Biochemist: The target is a nuclear transport factor 2 family protein from Sphingobacteriaceae: MKLNLLRFVFLSCLSMLTLTAQAQKIDKEFRSFYKGLQRNIETDRVEAITNIVHFPLQTIYWVDELNNLSEEEKRDGLLESEDFDRYRSVIFNEDVKRIIPRRQVEQVQQIDIESSGDYYKKLAELIDPGSTLLELYCQYGEYDTVGDNYFAFVFGKVNGEYRILAYYTDTRVKE

The starting antibody Fv, numbered sequentially along each chain, is: VH: DVQLQESGPSLVKPSQTLSLTCSVTGDSKSAAFWSWIRKFPGNRLEYMGYVTPPGGVNYNPSLKSRISITRDTSKNQYYLDLNSVTTEDTATYYCANGISPYWGQGTLVTVSA VL: DIVLTQSPATLSVTPGNSVSLSCRASQSVGERLHWYQQKSHESPRLLIKFASYLASGIPSRFSGSGSGTDFTLSINSVETEDFGMYFCQQHVVPPYTFGGGTKLEIK

The predicted pose of the binder on its target:
């Protein structure tokens, strides 16, 4: 009885710790980072936004062209800091400025890197050991439209600080 | 217009893997996430999971040990694998695109010996 | 998981009368709640998106209201083609769960 009770308690504790770790995907540091991002987007704080972007920023377009991209095209999808000013308004466009300030942090999802494709596995090489990737995927539509649009931002901790690592939508940033 | 069609076996034996394909035609540029949903006898709907355009997945925790959702964008096809099925997995299976009027017709899969 | 509780489970109505269907969430879903209609042997049909926005091609006798945890689908002057199942779905936290449904049937 005592030995069986100890085994049961241990298994229950391990199960609870596992569930707690998986359920606690958004830490306080990210919540603070996300609030800052929302404020800076809402108030169009260009320098503050630029300072939280990881360079090169991943902007590779995937829809319908993933299987045809050359290595050169994949490299062209990486946005360097020198080019960011030119393309910033393509990324932080009117839809992003309208949507992100109102998007609750609970809609940011932790990426299960092990179960995900190579796109996320490559991004995971950038982040601090023991940390994870977070994604804000925003599907949105207008009242009178049939179809929906989307964009996504991928975040991760790099050298102890959260950064924007990637942006994707259904069109290329660099044409 | 987007059209979705599920295909695969209508009968699967217990302990086997249920494998379904969702074939998509029409406006494939609507690249929202792709979901699998099932409807049990008695009209209960269960959201099974989704895959995003770059291949990120999210699975219902009740199925996580048994489910795999994958894609082949060159064929515009989305796949569901559900391992180790039992009679409780008997349901009509649907694929769907995001928050959308675009649902497949559904395919009934019966799990029985 | 967010649990959506629909009530009533069955609603009998005479065509021409108006009805309201309820969906309650176990925690706030903001406005990210959608309504579907499903008739026998058919796929679900999107009626209302984001709590209150009528989907394309849906008759204006359908409307939705609510936010947070309490949501209502209203059908003014029910027509014979409206009988069937009605489901709500939340789209804020995966898994994107559905309610248990309300069956709308002829009285």
């Amino acid at each position: 009885m005592k030995l069986n009770l100890l085994r049961f308690v241990f298994l229950s504790c391990l199960s609870m710790l596992t569930l707690t770790a998986q359920a606690q995907k958004i830490d306080k540091e990210f919540r603070s980072f996300y609030k800052g991002l929302q404020r800076n987007i809402e108030t169009d704080r260009v320098e503050a936004i630029t300072n939280i972007v990881h360079f090169p920023l991943q902007t590779i377009y995937w829809v319908d062209e993933l299987n045809n991209l050359s290595e050169e095209e994949k490299r062209d999808g990486l946005l360097e800091s020198e080019d960011f000013d030119r393309y910033r308004s393509v990324i932080f466009n009117e839809d992003v400025k309208r949507i992100i300030p109102r998007r609750q942090v609970e809609q940011v999802q932790q990426i299960d890197i092990e179960s995900s494709g190579d796109y996320y596995k490559k991004l995971a090489e950038l982040i601090d050991p023991g940390s994870t990737l977070l994604e804000l995927y925003c599907q949105y539509g207008e009242y009178d439209t049939v179809g929906d649009n989307y964009f996504a931002f991928v975040f991760g901790k790099v050298n102890g600080e959260y950064r924007i690592l990637a942006y994707y939508t259904d069109t290329r940033v660099k044409e | 217009d987007v059209q979705l069609q599920e295909s695969g076996p209508s009968l699967v034996k217990p302990s086997q893997t249920l494998s379904l394909t969702c074939s998509v035609t029409g406006d494939s540029k609507s690249a929202a996430f792709w979901s699998w949903i099932r409807k049990f006898p008695g009209n209960r709907l269960e959201y099974m999971g989704y895959v995003t355009p770059p291949g990120g997945v999210n699975y219902n925790p009740s199925l996580k040990s048994r489910i795999s959702i994958t894609r082949d964008t060159s064929k515009n096809q989305y796949y569901l694998d559900l391992n180790s099925v039992t009679t409780e997995d008997t349901a009509t299976y649907y694929c769907a695109n995001g928050i959308s009027p675009y649902w497949g017709q559904g395919t009934l899969v019966t799990v029985s010996a | 998981d967010i649990v959506l509780t629909q009530s009533p489970a069955t609603l009998s109505v005479t065509p021409g009368n108006s009805v309201s269907l309820s969906c309650r969430a176990s925690q706030s879903v903001g406005e990210r709640l959608h309504w579907y209609q499903q008739k026998s042997h058919e796929s679900p049909r999107l009626l209302i998106k984001f709590a209150s926005y009528l989907a394309s091609g849906i008759p204006s006798r359908f409307s939705g209201s609510g936010s947070g945890t309490d949501f209502t689908l209203s059908i003014n002057s029910v027509e014979t083609e409206d009988f069937g199942m009605y489901f709500c779905q939340q789209h804020v936290v995966p898994p994107y769960t559905f309610g248990g449904g309300t069956k709308l049937e002829i009285k």

All structures and outcomes here are computed predictions, not laboratory measurements.

What does L:R32Y do in CDR-L1?

Structural biologist: It is computed to be favorable. L:Arg32 sits near the target's Arg103, pairing two positive charges. Tyrosine instead packs against Arg103 and hydrogen-bonds to it, probably turning repulsion into attraction. This mutant becomes the template, the design that further substitutions build on.

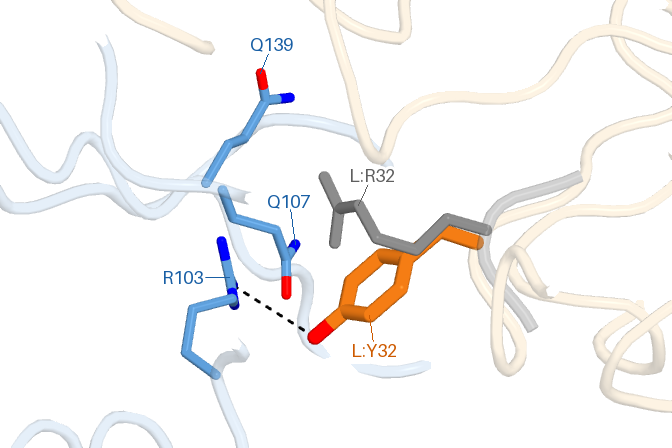
L:R32Y near target Arg103, Gln107 and Gln139, with the old side chain gray, the new one orange and target residues blue. Only one of the repeated predictions is pictured each time, with dashes for its possible hydrogen bonds; only those that persist from model to model count as bonds in the text.

Biochemist: How about H:P54R+H:N58I in CDR-H2, with L:P94K in CDR-L3?

Structural biologist: The combination is computed to be unfavorable, so the template stays. H:Arg54 keeps proline's contacts with target Tyr119, Tyr120 and Tyr168 and adds hydrogen bonds to the target's backbone. H:Ile58 picks up target Ile111, but L:Lys94 only grazes target Gln109, where proline rested. No single substitution can be blamed.

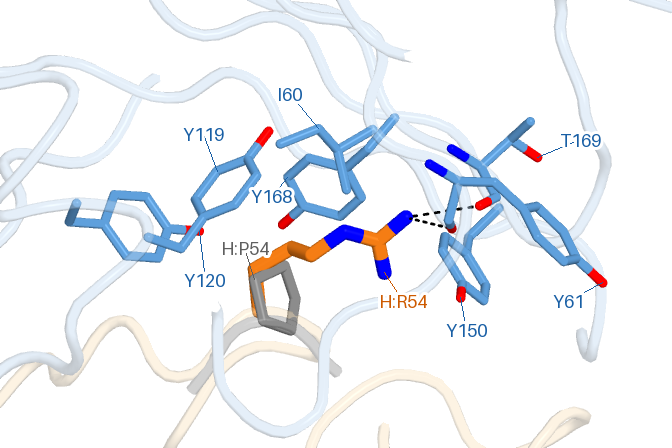
H:P54R with target Tyr61, Tyr119, Tyr120, Tyr168 and Thr169.

Biochemist: And H:A32L+H:F33Q in CDR-H1, with L:Y53V in CDR-L2?

Structural biologist: They are computed to be neutral and aren't kept. H:Leu32 retains target Tyr150 but loses Tyr137, which H:Gln33 touches as phenylalanine did. L:Val53 gives up the contact with target Tyr143. These losses may be cheap, or offset within the mutant.

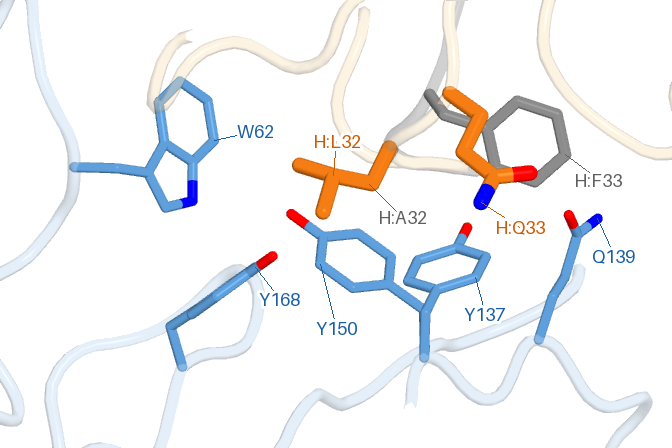
H:A32L+H:F33Q with target Tyr137, Gln139 and Tyr150.

Biochemist: What happens with H:T52N in CDR-H2?

Structural biologist: No real change is computed, and threonine stays. It hydrogen-bonds to target Tyr120, while asparagine's amide also reaches Glu135 and Tyr168. Extra bonds may only repay the cost of taking polar groups out of water.

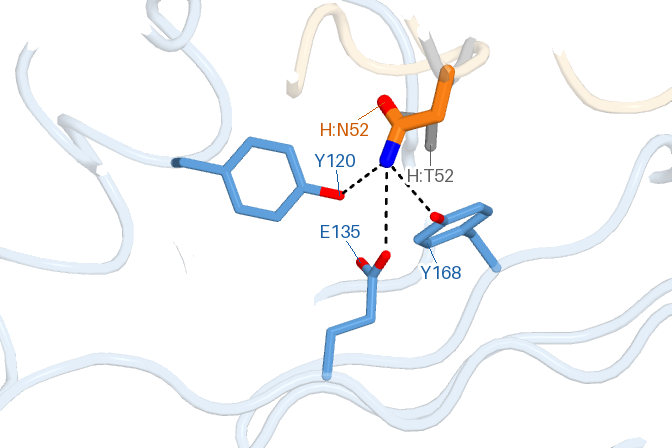
H:T52N with target Tyr120, Glu135 and Tyr168.

Biochemist: And H:G55E, in the same loop?

Structural biologist: This is computed to be neutral, leaving the template unchanged. Both residues bond to target Gly117 backbone to backbone, which needs no particular side chain.

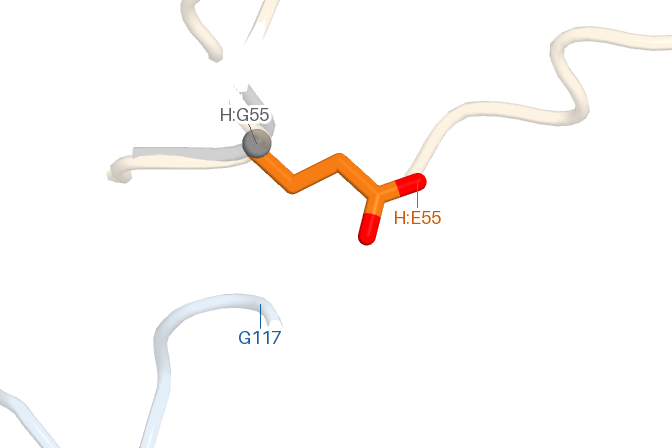
H:G55E beside target Gly117.

Biochemist: What does H:T52S give?

Structural biologist: The computed outcome is about even, so serine isn't adopted. Its hydroxyl preserves the bond to target Tyr120, suggesting that threonine's methyl matters little.

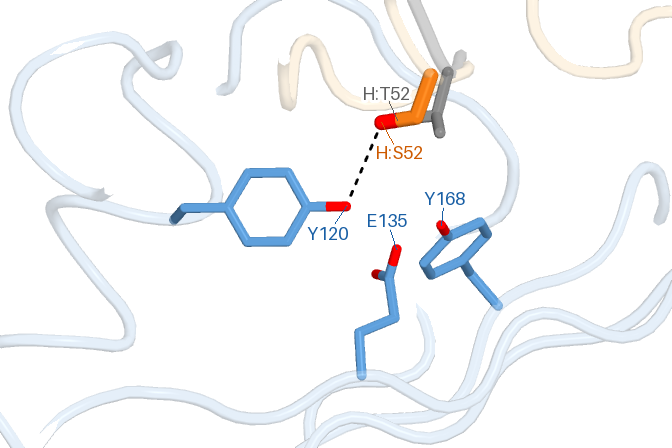
H:T52S with target Tyr120, Glu135 and Tyr168.

Biochemist: How does H:P54L fare?

Structural biologist: Leucine is computed to be unfavorable and is dropped. It touches the same three target tyrosines as proline, plus Val63, though H:Ala32 loses target Tyr150. I infer that proline's compact ring and constrained backbone suit this aromatic patch better than a longer, flexible side chain.

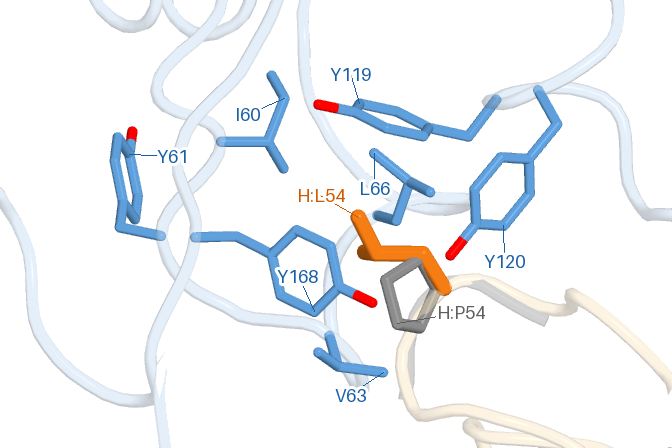
H:P54L with target Val63, Tyr119, Tyr120 and Tyr168.

Biochemist: And H:P54E?

Structural biologist: That is computed to be strongly unfavorable, so proline remains. The model cannot place this mutant reliably, leaving no contacts to compare. Plausibly, it both loses proline's shape and pushes a negative charge among aromatic rings.

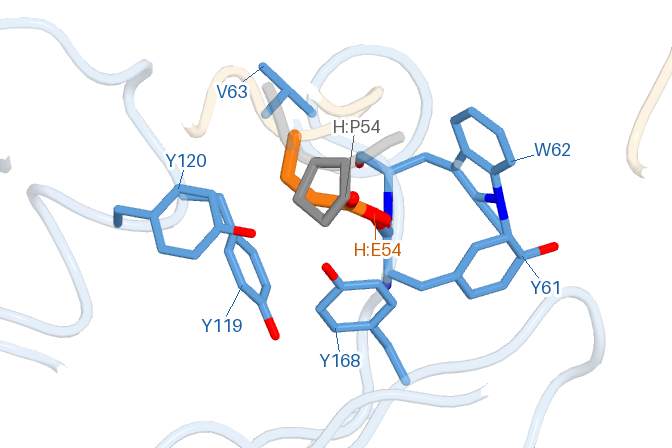
H:P54E with target Trp62, Tyr119, Tyr120 and Tyr168.

Biochemist: What about H:I99G+H:P101V in CDR-H3, together with L:Y53I?

Structural biologist: The set is computed to be neutral and isn't carried forward. H:Gly99 replaces isoleucine's packing on target Gln139 with a backbone hydrogen bond. Neither residue at H:101 holds a stable contact. L:Ile53 loses target Tyr143, again with no net cost to the mutant.

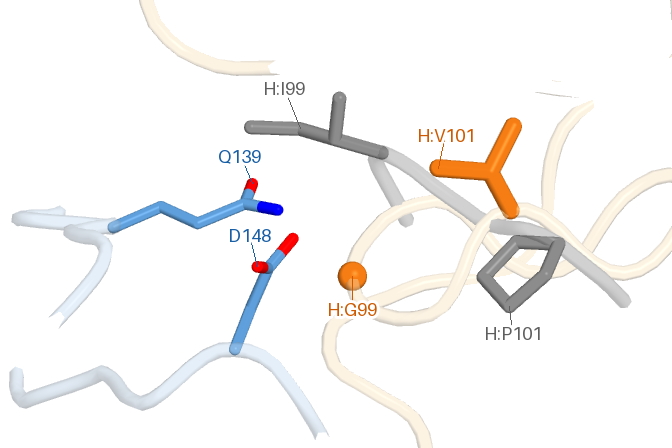
H:I99G+H:P101V near target Gln139 and Asp148, with the old binder overlaid on the new pose.

Biochemist: What does L:V92L do in CDR-L3?

Structural biologist: It is computed to be favorable and joins the template. Valine rests against target Gln107, whereas leucine spans both Gln104 and Gln107. Its extra reach probably covers more of their nonpolar stems. Elsewhere, H:Phe33 gains a backbone hydrogen bond to target Tyr137.

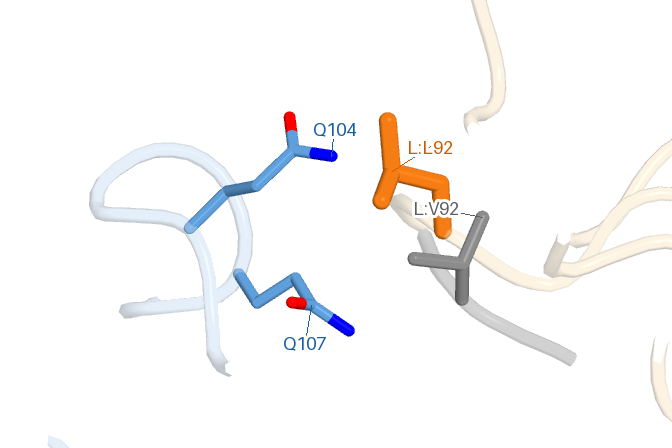
L:V92L with target Gln104 and Gln107.

Biochemist: And H:F33Y?

Structural biologist: The added hydroxyl is computed to be unfavorable, and the template stands. Tyrosine keeps phenylalanine's packing and backbone bond to target Tyr137, so local contacts don't explain it. L:Leu92 does lose target Gln104, but other contacts appear, leaving the cause uncertain.

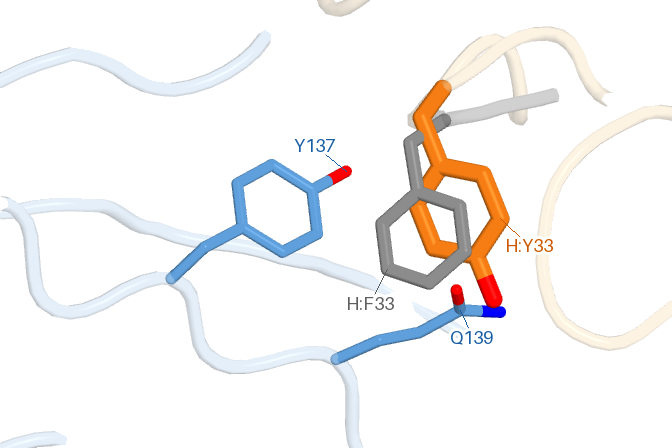
H:F33Y with target Tyr137 and Gln139.

Biochemist: How about H:G98N in CDR-H3?

Structural biologist: This mutant is computed to be unfavorable and is set aside. Asparagine, like glycine, only brushes target Gln139, while the backbone bond from H:Phe33 to target Tyr137 disappears. A side chain here may disturb the neighboring loops.

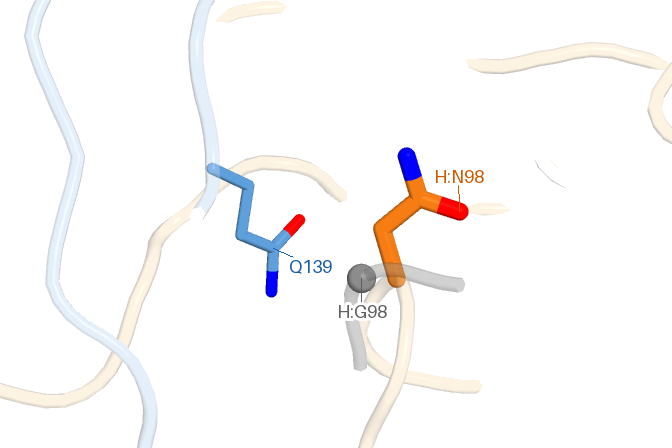
H:G98N near target Gln139.

Biochemist: What comes of L:L92G?

Structural biologist: Glycine is computed to be unfavorable, so leucine stays. Packing on target Gln104 and Gln107 dwindles to glancing contact with Glu106 and Gln107. The pose shifts and L:Val93 loses target Glu106, although new hydrogen bonds form to target Gln109. The order of leucine, valine and glycine suggests that nonpolar reach matters here.

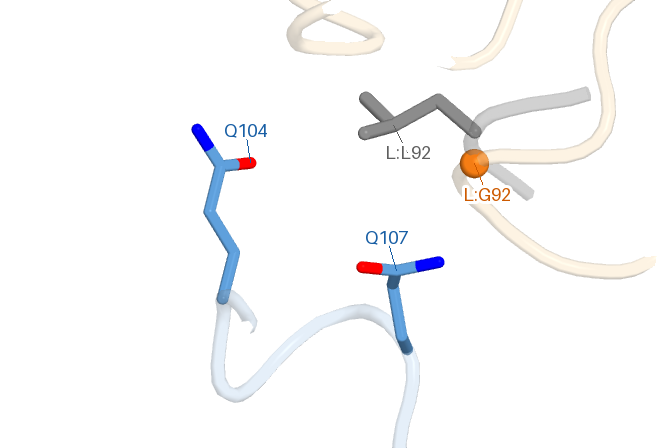
L:L92G with target Gln104 and Gln107.

Biochemist: And H:F33R+H:T52N+H:I99D, across the heavy-chain loops?

Structural biologist: Together they are computed to be favorable and become the template. H:Arg33 preserves the packing and backbone bond to target Tyr137, and arginine's flat, charged tip generally suits aromatic rings. H:Asn52 trades threonine's bond to target Tyr120 for one to Glu135, and leans on Tyr137. H:Asp99 packs against target Gln139, which isoleucine by now hardly reaches.

Elsewhere, H:Ala31 bonds through its backbone to target Tyr150 and L:Tyr32 bonds to target Gln107, while H:Gly55 loses target Gly117. H:T52N alone is neutral in an earlier template, so the credit belongs to the combination.

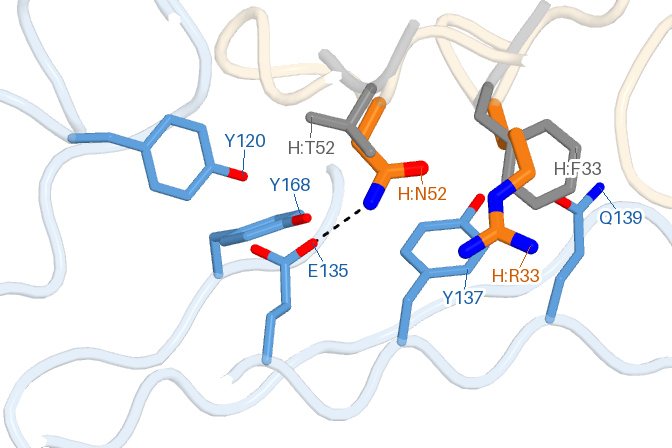
H:F33R+H:T52N with target Tyr120, Glu135, Tyr137 and Gln139.

Biochemist: Which design is best overall?

Structural biologist: The one carrying L:R32Y+L:V92L+H:F33R+H:T52N+H:I99D. It is computed to be far more favorable than the start, with a confidently modelled interface. Its sequence is: VH: DVQLQESGPSLVKPSQTLSLTCSVTGDSKSAARWSWIRKFPGNRLEYMGYVNPPGGVNYNPSLKSRISITRDTSKNQYYLDLNSVTTEDTATYYCANGDSPYWGQGTLVTVSA VL: DIVLTQSPATLSVTPGNSVSLSCRASQSVGEYLHWYQQKSHESPRLLIKFASYLASGIPSRFSGSGSGTDFTLSINSVETEDFGMYFCQQHLVPPYTFGGGTKLEIK

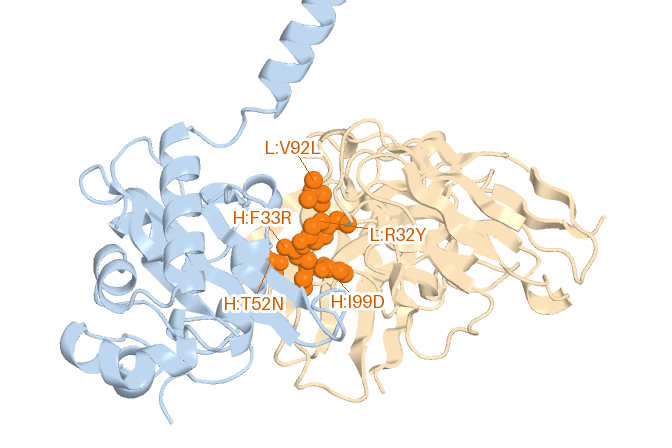
The whole final complex, with the target pale blue, the binder pale orange and side chains that differ from the start as orange spheres.

Biochemist: So what does this target want from a binder?

Structural biologist: On the heavy chain, the predictions favor proline at H:54, nestled against target Trp62, Tyr119, Tyr120 and Tyr168, and glycine at H:98. H:Pro53 and CDR-H1 cover target Tyr137 and Tyr150. A small polar residue suits H:52, and the best design combines asparagine there with arginine at H:33 and aspartate at H:99.

On the light chain, they favor tyrosine over arginine at L:32, near target Arg103 and Gln107, and a nonpolar side chain as long as leucine at L:92, across target Gln104 and Gln107. L:Lys49 and its neighbors hold the target loop from Glu142 to Val146, though L:53 appears tolerant.

The predictions argue against replacing H:Pro54, especially with glutamate, and against tyrosine at H:33, asparagine at H:98, glycine at L:92 and a positive charge beside target Arg103. Extra hydrogen bonds alone don't ensure better predicted binding.